The nanobody covered a patch of the toxin Doc from Novipirellula made of helical stretches and the loops beside them, a surface that mixes hydrophobic side chains with several acidic ones. The target sequence, which may be one domain of the protein, was: MIDGILLLAVDDILESHAFQIRAYGGDDGLRDAGLLESAIAQPQASFGGDFLHVFPFEMAAAYLFHLVMNHPFVDGNKRVGLEAALIFLEINEVAIEATDEELVQLVLDTTSSKVTKQDIANFFESHHVSTD

The starting nanobody (VHH), 123 residues long, was: QVQLVESGGGLVQAGGSLRLSCAASESISSVNLIGWFRQAPGPEREFVATIISKDDYTYYRNSVKGRFTISRDNAKNTVYLQMNNMKPEDTAVYYCAALKSSEDNPAAVSLYWGQGTQVTVSS

All structures and binding effects described here were computed, and none was measured. Residues are numbered sequentially along each chain, not by an antibody scheme. Each step mutated the running best nanobody and was compared with it.

## Step 1: Tyr57Leu

Tyr57Leu, in CDR2, was disfavored by the calculation. The tyrosine had rested against the target's Ala18 and Arg22, whereas the leucine variant could not be placed reliably on the target. Leucine is hydrophobic but lacks the flat ring and hydroxyl of tyrosine, so it may have been a worse match for this partly polar surface. The starting design remained the running best.

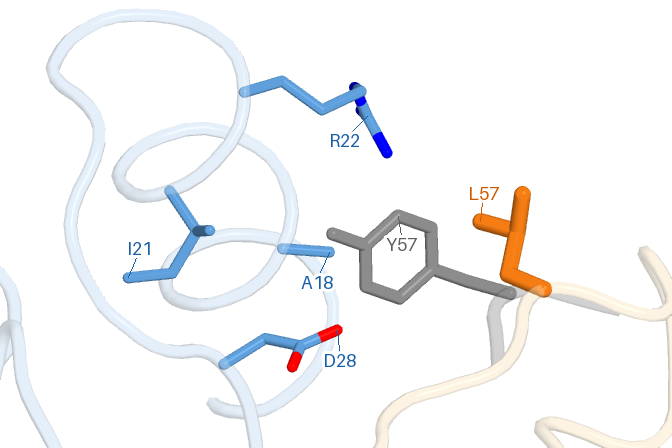
Tyr57Leu is laid onto the earlier pose near Ala18, Ile21, Arg22 and Asp28, with the old side chain gray, the new one orange and target residues blue. The close-ups each come from a single predicted structure, whose polar contacts are dashed; the discussion ignores those that don't recur across predictions.

## Step 2: Asn32Lys and Ser110Val

Asn32Lys in CDR1, together with Ser110Val in CDR3, gave a much poorer predicted binder. Asn32 had lain against the target's Val10 and hydrogen-bonded to its Asp11, while Ser110 only grazed the target's Glu37. The variant had no dependable binding pose. Lysine might seem a natural partner for aspartate, but its length may not suit a space fitted by a short amide. The valine could also have been responsible, and neither mutation was kept.

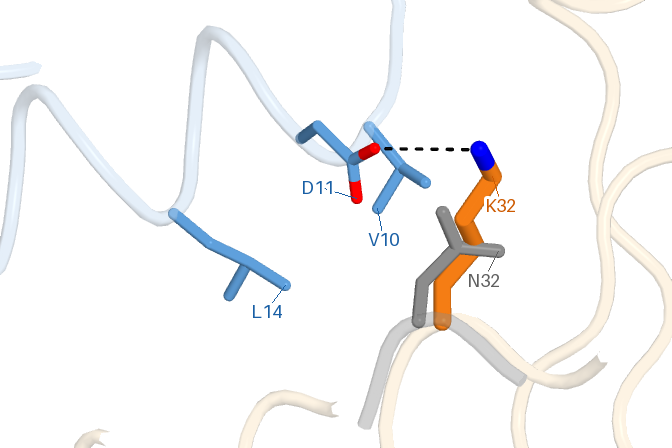
Asn32Lys is shown with the target's Val10, Asp11 and Leu14.

## Step 3: Thr58Ile

Thr58Ile, in CDR2, was predicted to be helpful. Threonine and isoleucine alike made only marginal contact with the target's Asp28, so the contacts did not explain the gain. Both are branched at the beta carbon, and trading a hydroxyl for more hydrocarbon may have affected the nanobody's own packing. This variant became the running best.

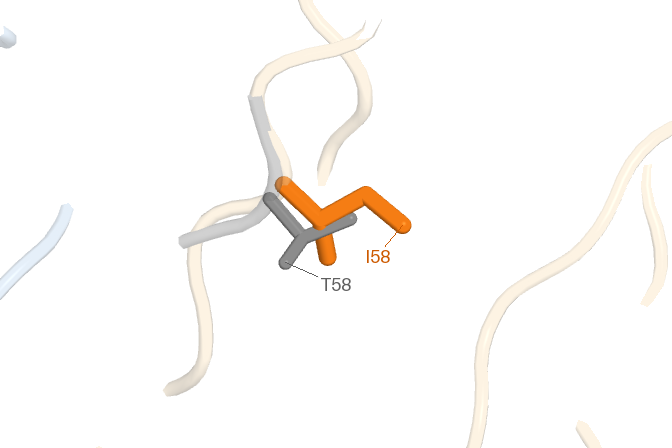
Thr58Ile is shown with no target residue close enough to be drawn.

## Step 4: Val31Ile and Ile58Leu

The calculation favored Val31Ile in CDR1 combined with Ile58Leu in CDR2. Position 31 had no lasting contact with the target before or after, and position 58 still only brushed the target's Asp28.

The differences appeared elsewhere. The nanobody's Pro106 gained a backbone-to-backbone hydrogen bond with the target's Val10, while its Asp55 came near the target's Glu15, a normally unfavorable meeting of like charges. A small shift in how the loops sat could account for the net gain, though neither mutation can be credited alone. Both were carried forward.

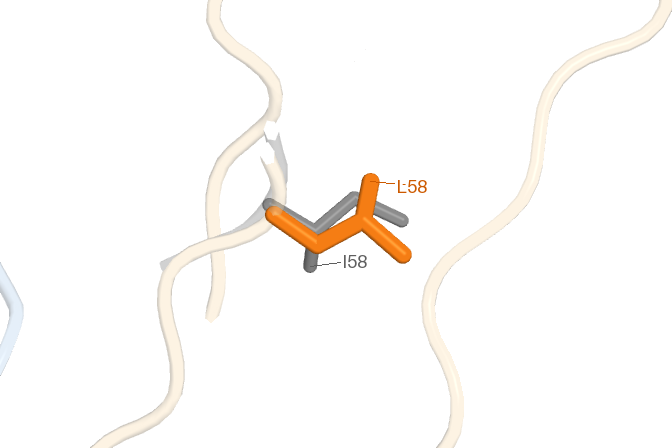
Ile58Leu is shown, with no target residue near enough to appear.

## Step 5: Leu33Gln

Leu33Gln, in CDR1, was predicted to be very harmful. The leucine had nestled against the target's Leu14 and Leu30, and with glutamine the model found no convincing arrangement of the complex. A polar amide between hydrophobic side chains gives up water without gaining hydrogen-bond partners, which probably explains the loss. Leu33 was retained.

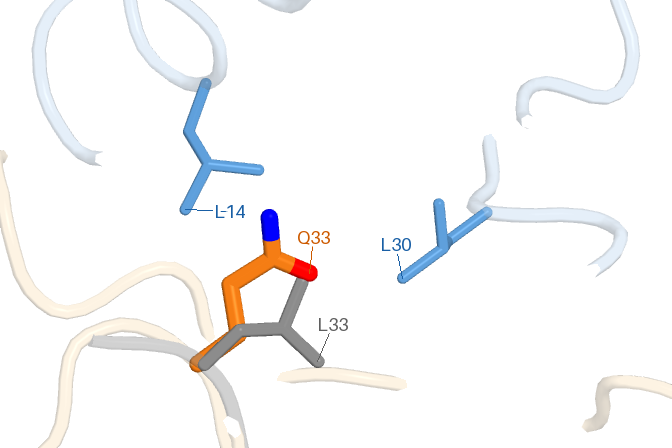
Leu33Gln is overlaid on the earlier pose beside the target's Leu14 and Leu30.

## Step 6: Leu58Tyr and Tyr59Arg

The neighboring CDR2 mutations Leu58Tyr and Tyr59Arg were strongly disfavored by the calculation. Leu58 had hardly met the target, but Tyr59 had hydrogen-bonded to the target's His17 and lain against that residue, Asp28 and Gly29. The variant's pose was too uncertain to read. Arginine could in principle pair with Asp28, yet there may have been too little room for it, or the new ring at 58 may have disturbed the loop. Both were dropped.

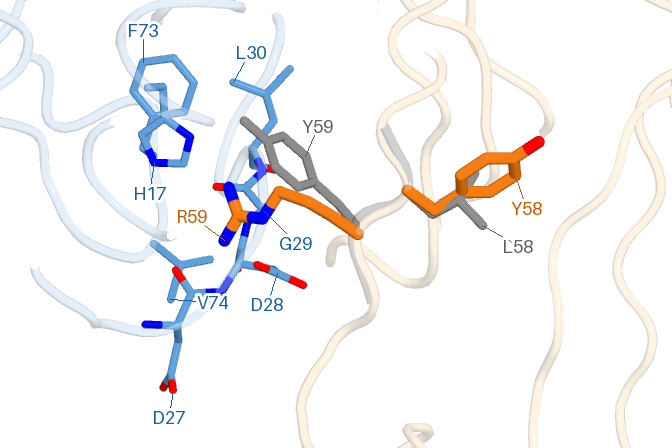
Tyr59Arg and Leu58Tyr are laid onto the earlier pose, with target residues including His17, Asp27, Asp28, Gly29 and Leu30.

## Step 7: Leu111Gly

Leu111Gly, in CDR3, made a far poorer predicted binder. In the running best, the leucine side chain covered the target's Ala33 while its backbone hydrogen-bonded to the target's Glu37. Glycine kept that bond but lost the side-chain contact. The nanobody's Leu99 now met Ala33, apparently without making up the difference. Lost hydrophobic cover and a more flexible loop were both plausible causes, and the mutation was set aside.

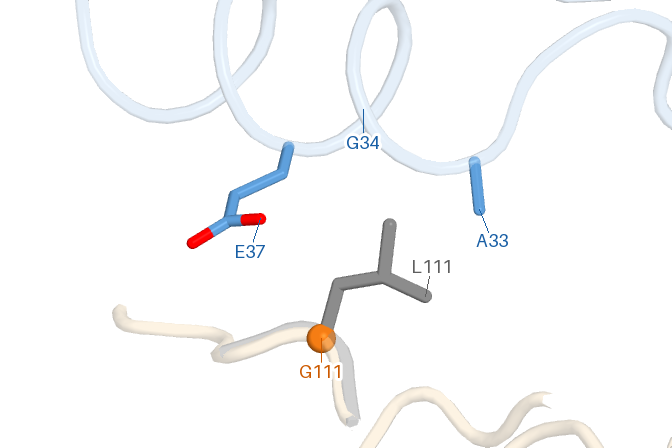
Leu111Gly is shown with the target's Ala33, Gly34 and Glu37.

## Step 8: Leu111Glu

Leu111Glu was predicted to be very harmful. Where leucine had engaged the target's Ala33 and Glu37, glutamate left the complex without a reliable pose. It would bring a negative charge close to Glu37 and offer little to the methyl group of Ala33. Together with the glycine result, this suggested that position 111 needed hydrophobic bulk, and the leucine stayed.

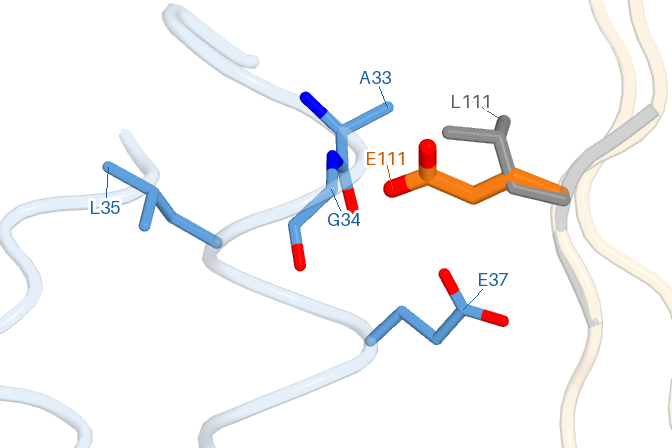
Leu111Glu is overlaid on the earlier pose near the target's Ala33, Gly34, Leu35 and Glu37.

## Step 9: Tyr59Ala

Tyr59Ala, in CDR2, gave a much better predicted binder. Alanine gave up the tyrosine's hydrogen bond to the target's His17 and its contacts with His17 and Gly29, keeping only the contact with Asp28. The nanobody's Tyr57 now lay against Asp28 and hydrogen-bonded to it. Meanwhile the nanobody's Lys65 lost its salt bridge to Asp28, and its Lys54 no longer pressed against the target's Asp11 and Glu15.

Removing the large ring probably let CDR2 settle differently, with Tyr57 taking over at Asp28. A shortage of room at 59 would also fit the arginine result in step 6, although that variant carried another mutation. A side chain can evidently make good-looking contacts and still not be the best choice. This variant became the running best.

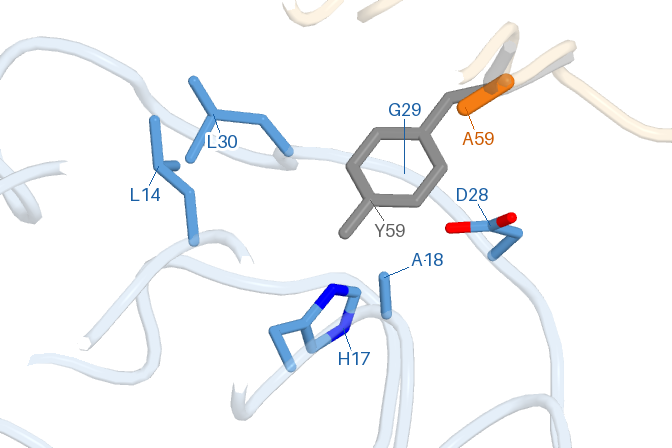
Tyr59Ala is shown among the target's Leu14, His17, Ala18, Asp28, Gly29 and Leu30.

## Step 10: Leu99Trp and Val109Asp

The calculation strongly disfavored Leu99Trp with Val109Asp, both in CDR3. Leu99 had sat just within reach of the target's Leu30, Ala33 and Leu36, and Val109 had fitted against the target's Val10, Glu37 and Ile40. No trustworthy pose emerged for the variant. Aspartate would put a charge against hydrophobic residues and beside another acid, while tryptophan might overfill the space at 99. Either could have been enough, and neither was kept.

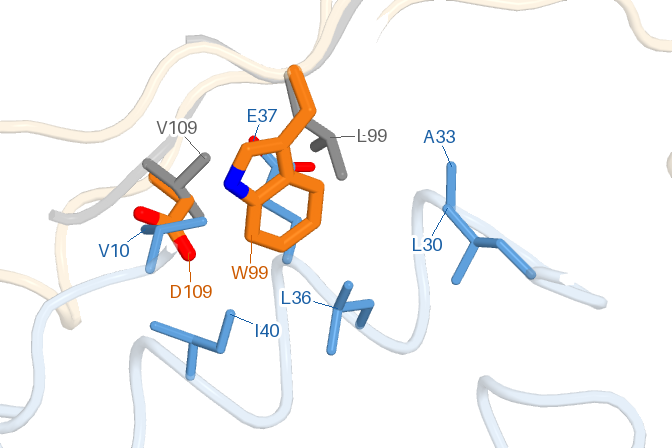
Leu99Trp and Val109Asp are laid onto the earlier pose with the target's Val10, Leu30, Ala33, Leu36, Glu37 and Ile40.

## Step 11: Leu99Val and Ala107Leu

Leu99Val and Ala107Leu, both in CDR3, together produced a far poorer predicted binder. Valine at 99 stayed at the margin of the interface. Leucine at 107 kept the alanine's contact with the target's Leu7 and its backbone hydrogen bond to Gln44, and added side-chain contacts with Ile2 and Gln44. The nanobody's Phe47 also reached the target's Asp28.

However, the hydrogen bonds from the nanobody's Asn105 to the target's Gln44 and from the Leu111 backbone to the target's Glu37 disappeared. The larger residue at 107 may have displaced CDR3, or the smaller one at 99 may have supported it less well. The running best was unchanged.

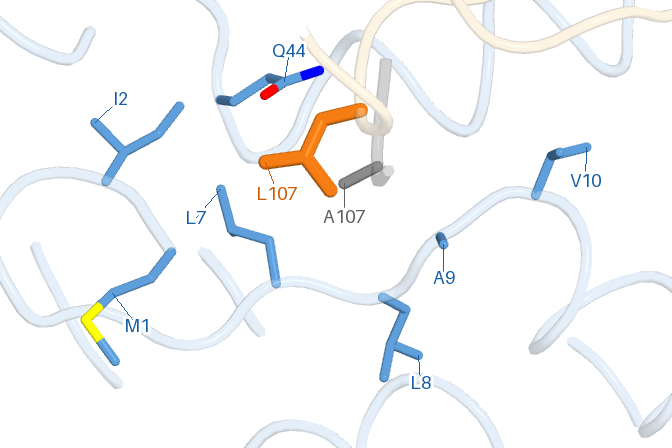
Ala107Leu is shown with target residues including Ile2, Leu7, Val10 and Gln44.

## Step 12: Asn105Leu

Asn105Leu, in CDR3, was predicted to do considerable harm. The asparagine had hydrogen-bonded to the target's Gln44, whereas leucine, similar in size but nonpolar, leaned on the target's Ile2 instead. That hydrophobic contact seemed a poor substitute for the pairing of amides, a bond also lost in step 11. Asn105 was retained.

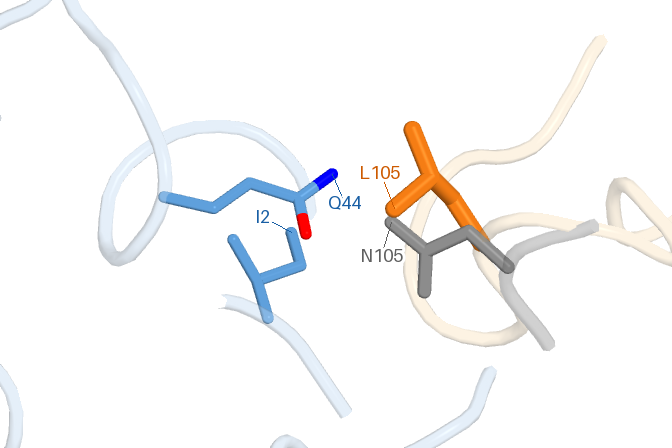
Asn105Leu is shown beside the target's Ile2 and Gln44.

## Step 13: Ser101Thr

Ser101Thr, in CDR3, was disfavored by the calculation. Both residues only skimmed the target's Val10, so the contacts offered no explanation. Threonine's extra methyl group may have constrained the loop. The serine was kept.

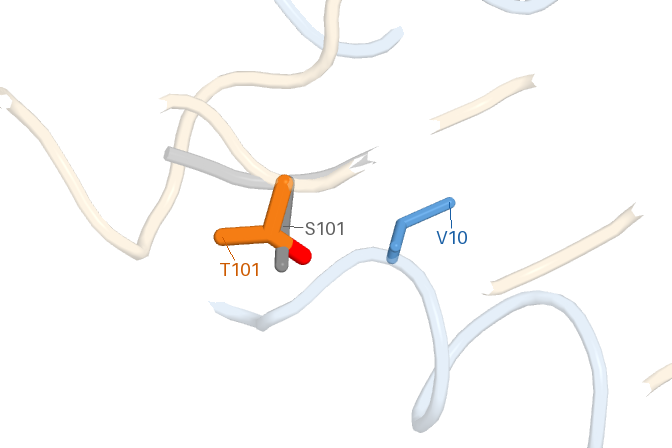
Ser101Thr is shown next to the target's Val10.

## Step 14: Leu33Phe

Leu33Phe, in CDR1, yielded a much poorer predicted binder. The leucine's fit against the target's Leu14 and Leu30 gave way to a complex that could not be modelled with confidence. Phenylalanine is hydrophobic but larger and more rigid. Since polar glutamine had also been strongly disfavored, the site seemed to require both a nonpolar side chain and the right shape. Leu33 again stayed.

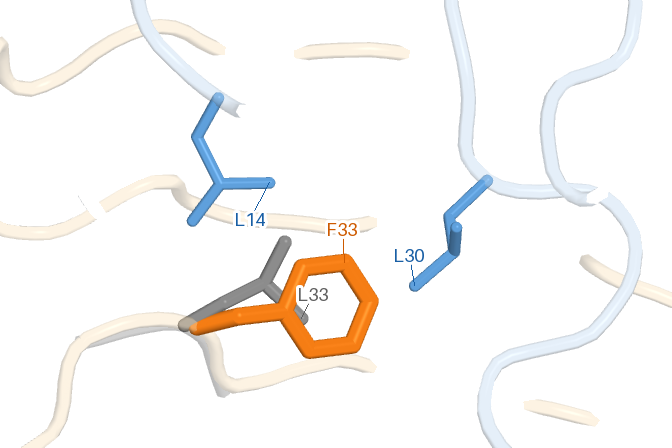
Leu33Phe is overlaid on the earlier pose with the target's Leu14 and Leu30.

## Step 15: Ile52Thr and Tyr57Ile

Ile52Thr with Tyr57Ile, both in CDR2, was predicted to be very harmful. Isoleucine at 52 had sat firmly against the target's Leu14, which threonine scarcely reached. Isoleucine at 57 still met the target's Ala18 but lost the tyrosine's contact and hydrogen bond with Asp28. The nanobody's Lys54 regained contact with the target's Asp11 and Glu15, and its Leu99 moved against the target's Leu36, apparently without compensating. The result agreed with the preference for tyrosine in step 1, but the effects of the mutations could not be separated. Neither was carried forward.

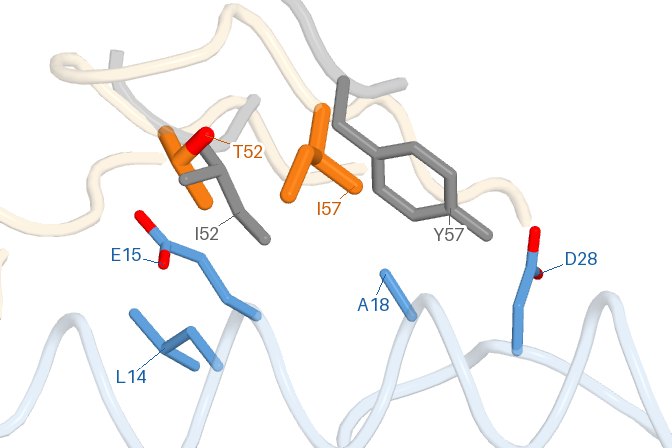
Tyr57Ile and Ile52Thr are shown with the target's Leu14, Glu15, Ala18 and Asp28.

## What the predictions favor on this target

The best design overall came from step 9 and differed from the start by Val31Ile, Thr58Leu and Tyr59Ala. It was a much better predicted binder than the starting nanobody, with a confidently modelled interface. Its sequence was: QVQLVESGGGLVQAGGSLRLSCAASESISSINLIGWFRQAPGPEREFVATIISKDDYLAYRNSVKGRFTISRDNAKNTVYLQMNNMKPEDTAVYYCAALKSSEDNPAAVSLYWGQGTQVTVSS

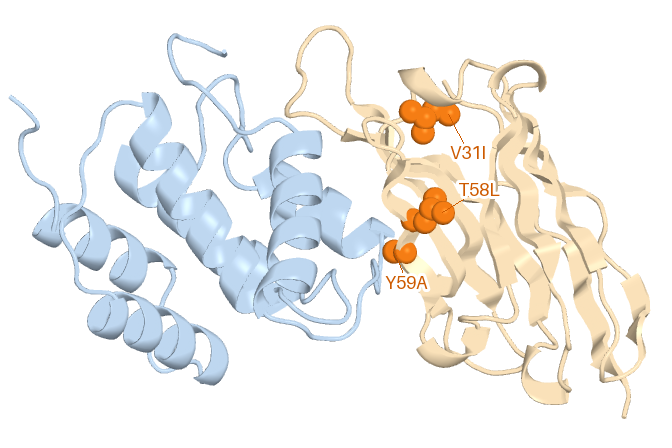
The final complex is shown with the target pale blue, the nanobody pale orange and the side chains that differ from the start as orange spheres.

The predictions favored well-fitted aliphatic side chains over the target's hydrophobic residues. The clearest cases were the nanobody's Leu33, against the target's Leu14 and Leu30, and its Leu111, over the target's Ala33. Ile52 on the target's Leu14 and Val109 on its Val10 and Ile40 fitted the same pattern, though they were changed only in pairs. The framework residues Phe37 and Phe47 also covered the target's Leu30 but were never varied.

Around these contacts, the modelled interface used specific polar partners: the nanobody's Asn105 for the target's Gln44, Tyr57 for Asp28, Asn32 for Asp11, Asn62 for Asp27 and Lys54 for Glu15. Of these, only Asn105 and Tyr57 were tested alone, and both were preferred to leucine. The CDR3 backbone added hydrogen bonds to the target's Val10, Glu37 and Gln44. At nanobody position 59, small alanine was strongly favored over tyrosine, while the gains involving positions 31 and 58 came without clear direct contact.

The calculations argued against a polar or aromatic residue at nanobody position 33, glycine or an acid at 111, threonine at 101, and trading the hydrogen bonds of CDR3 for extra hydrophobic contact.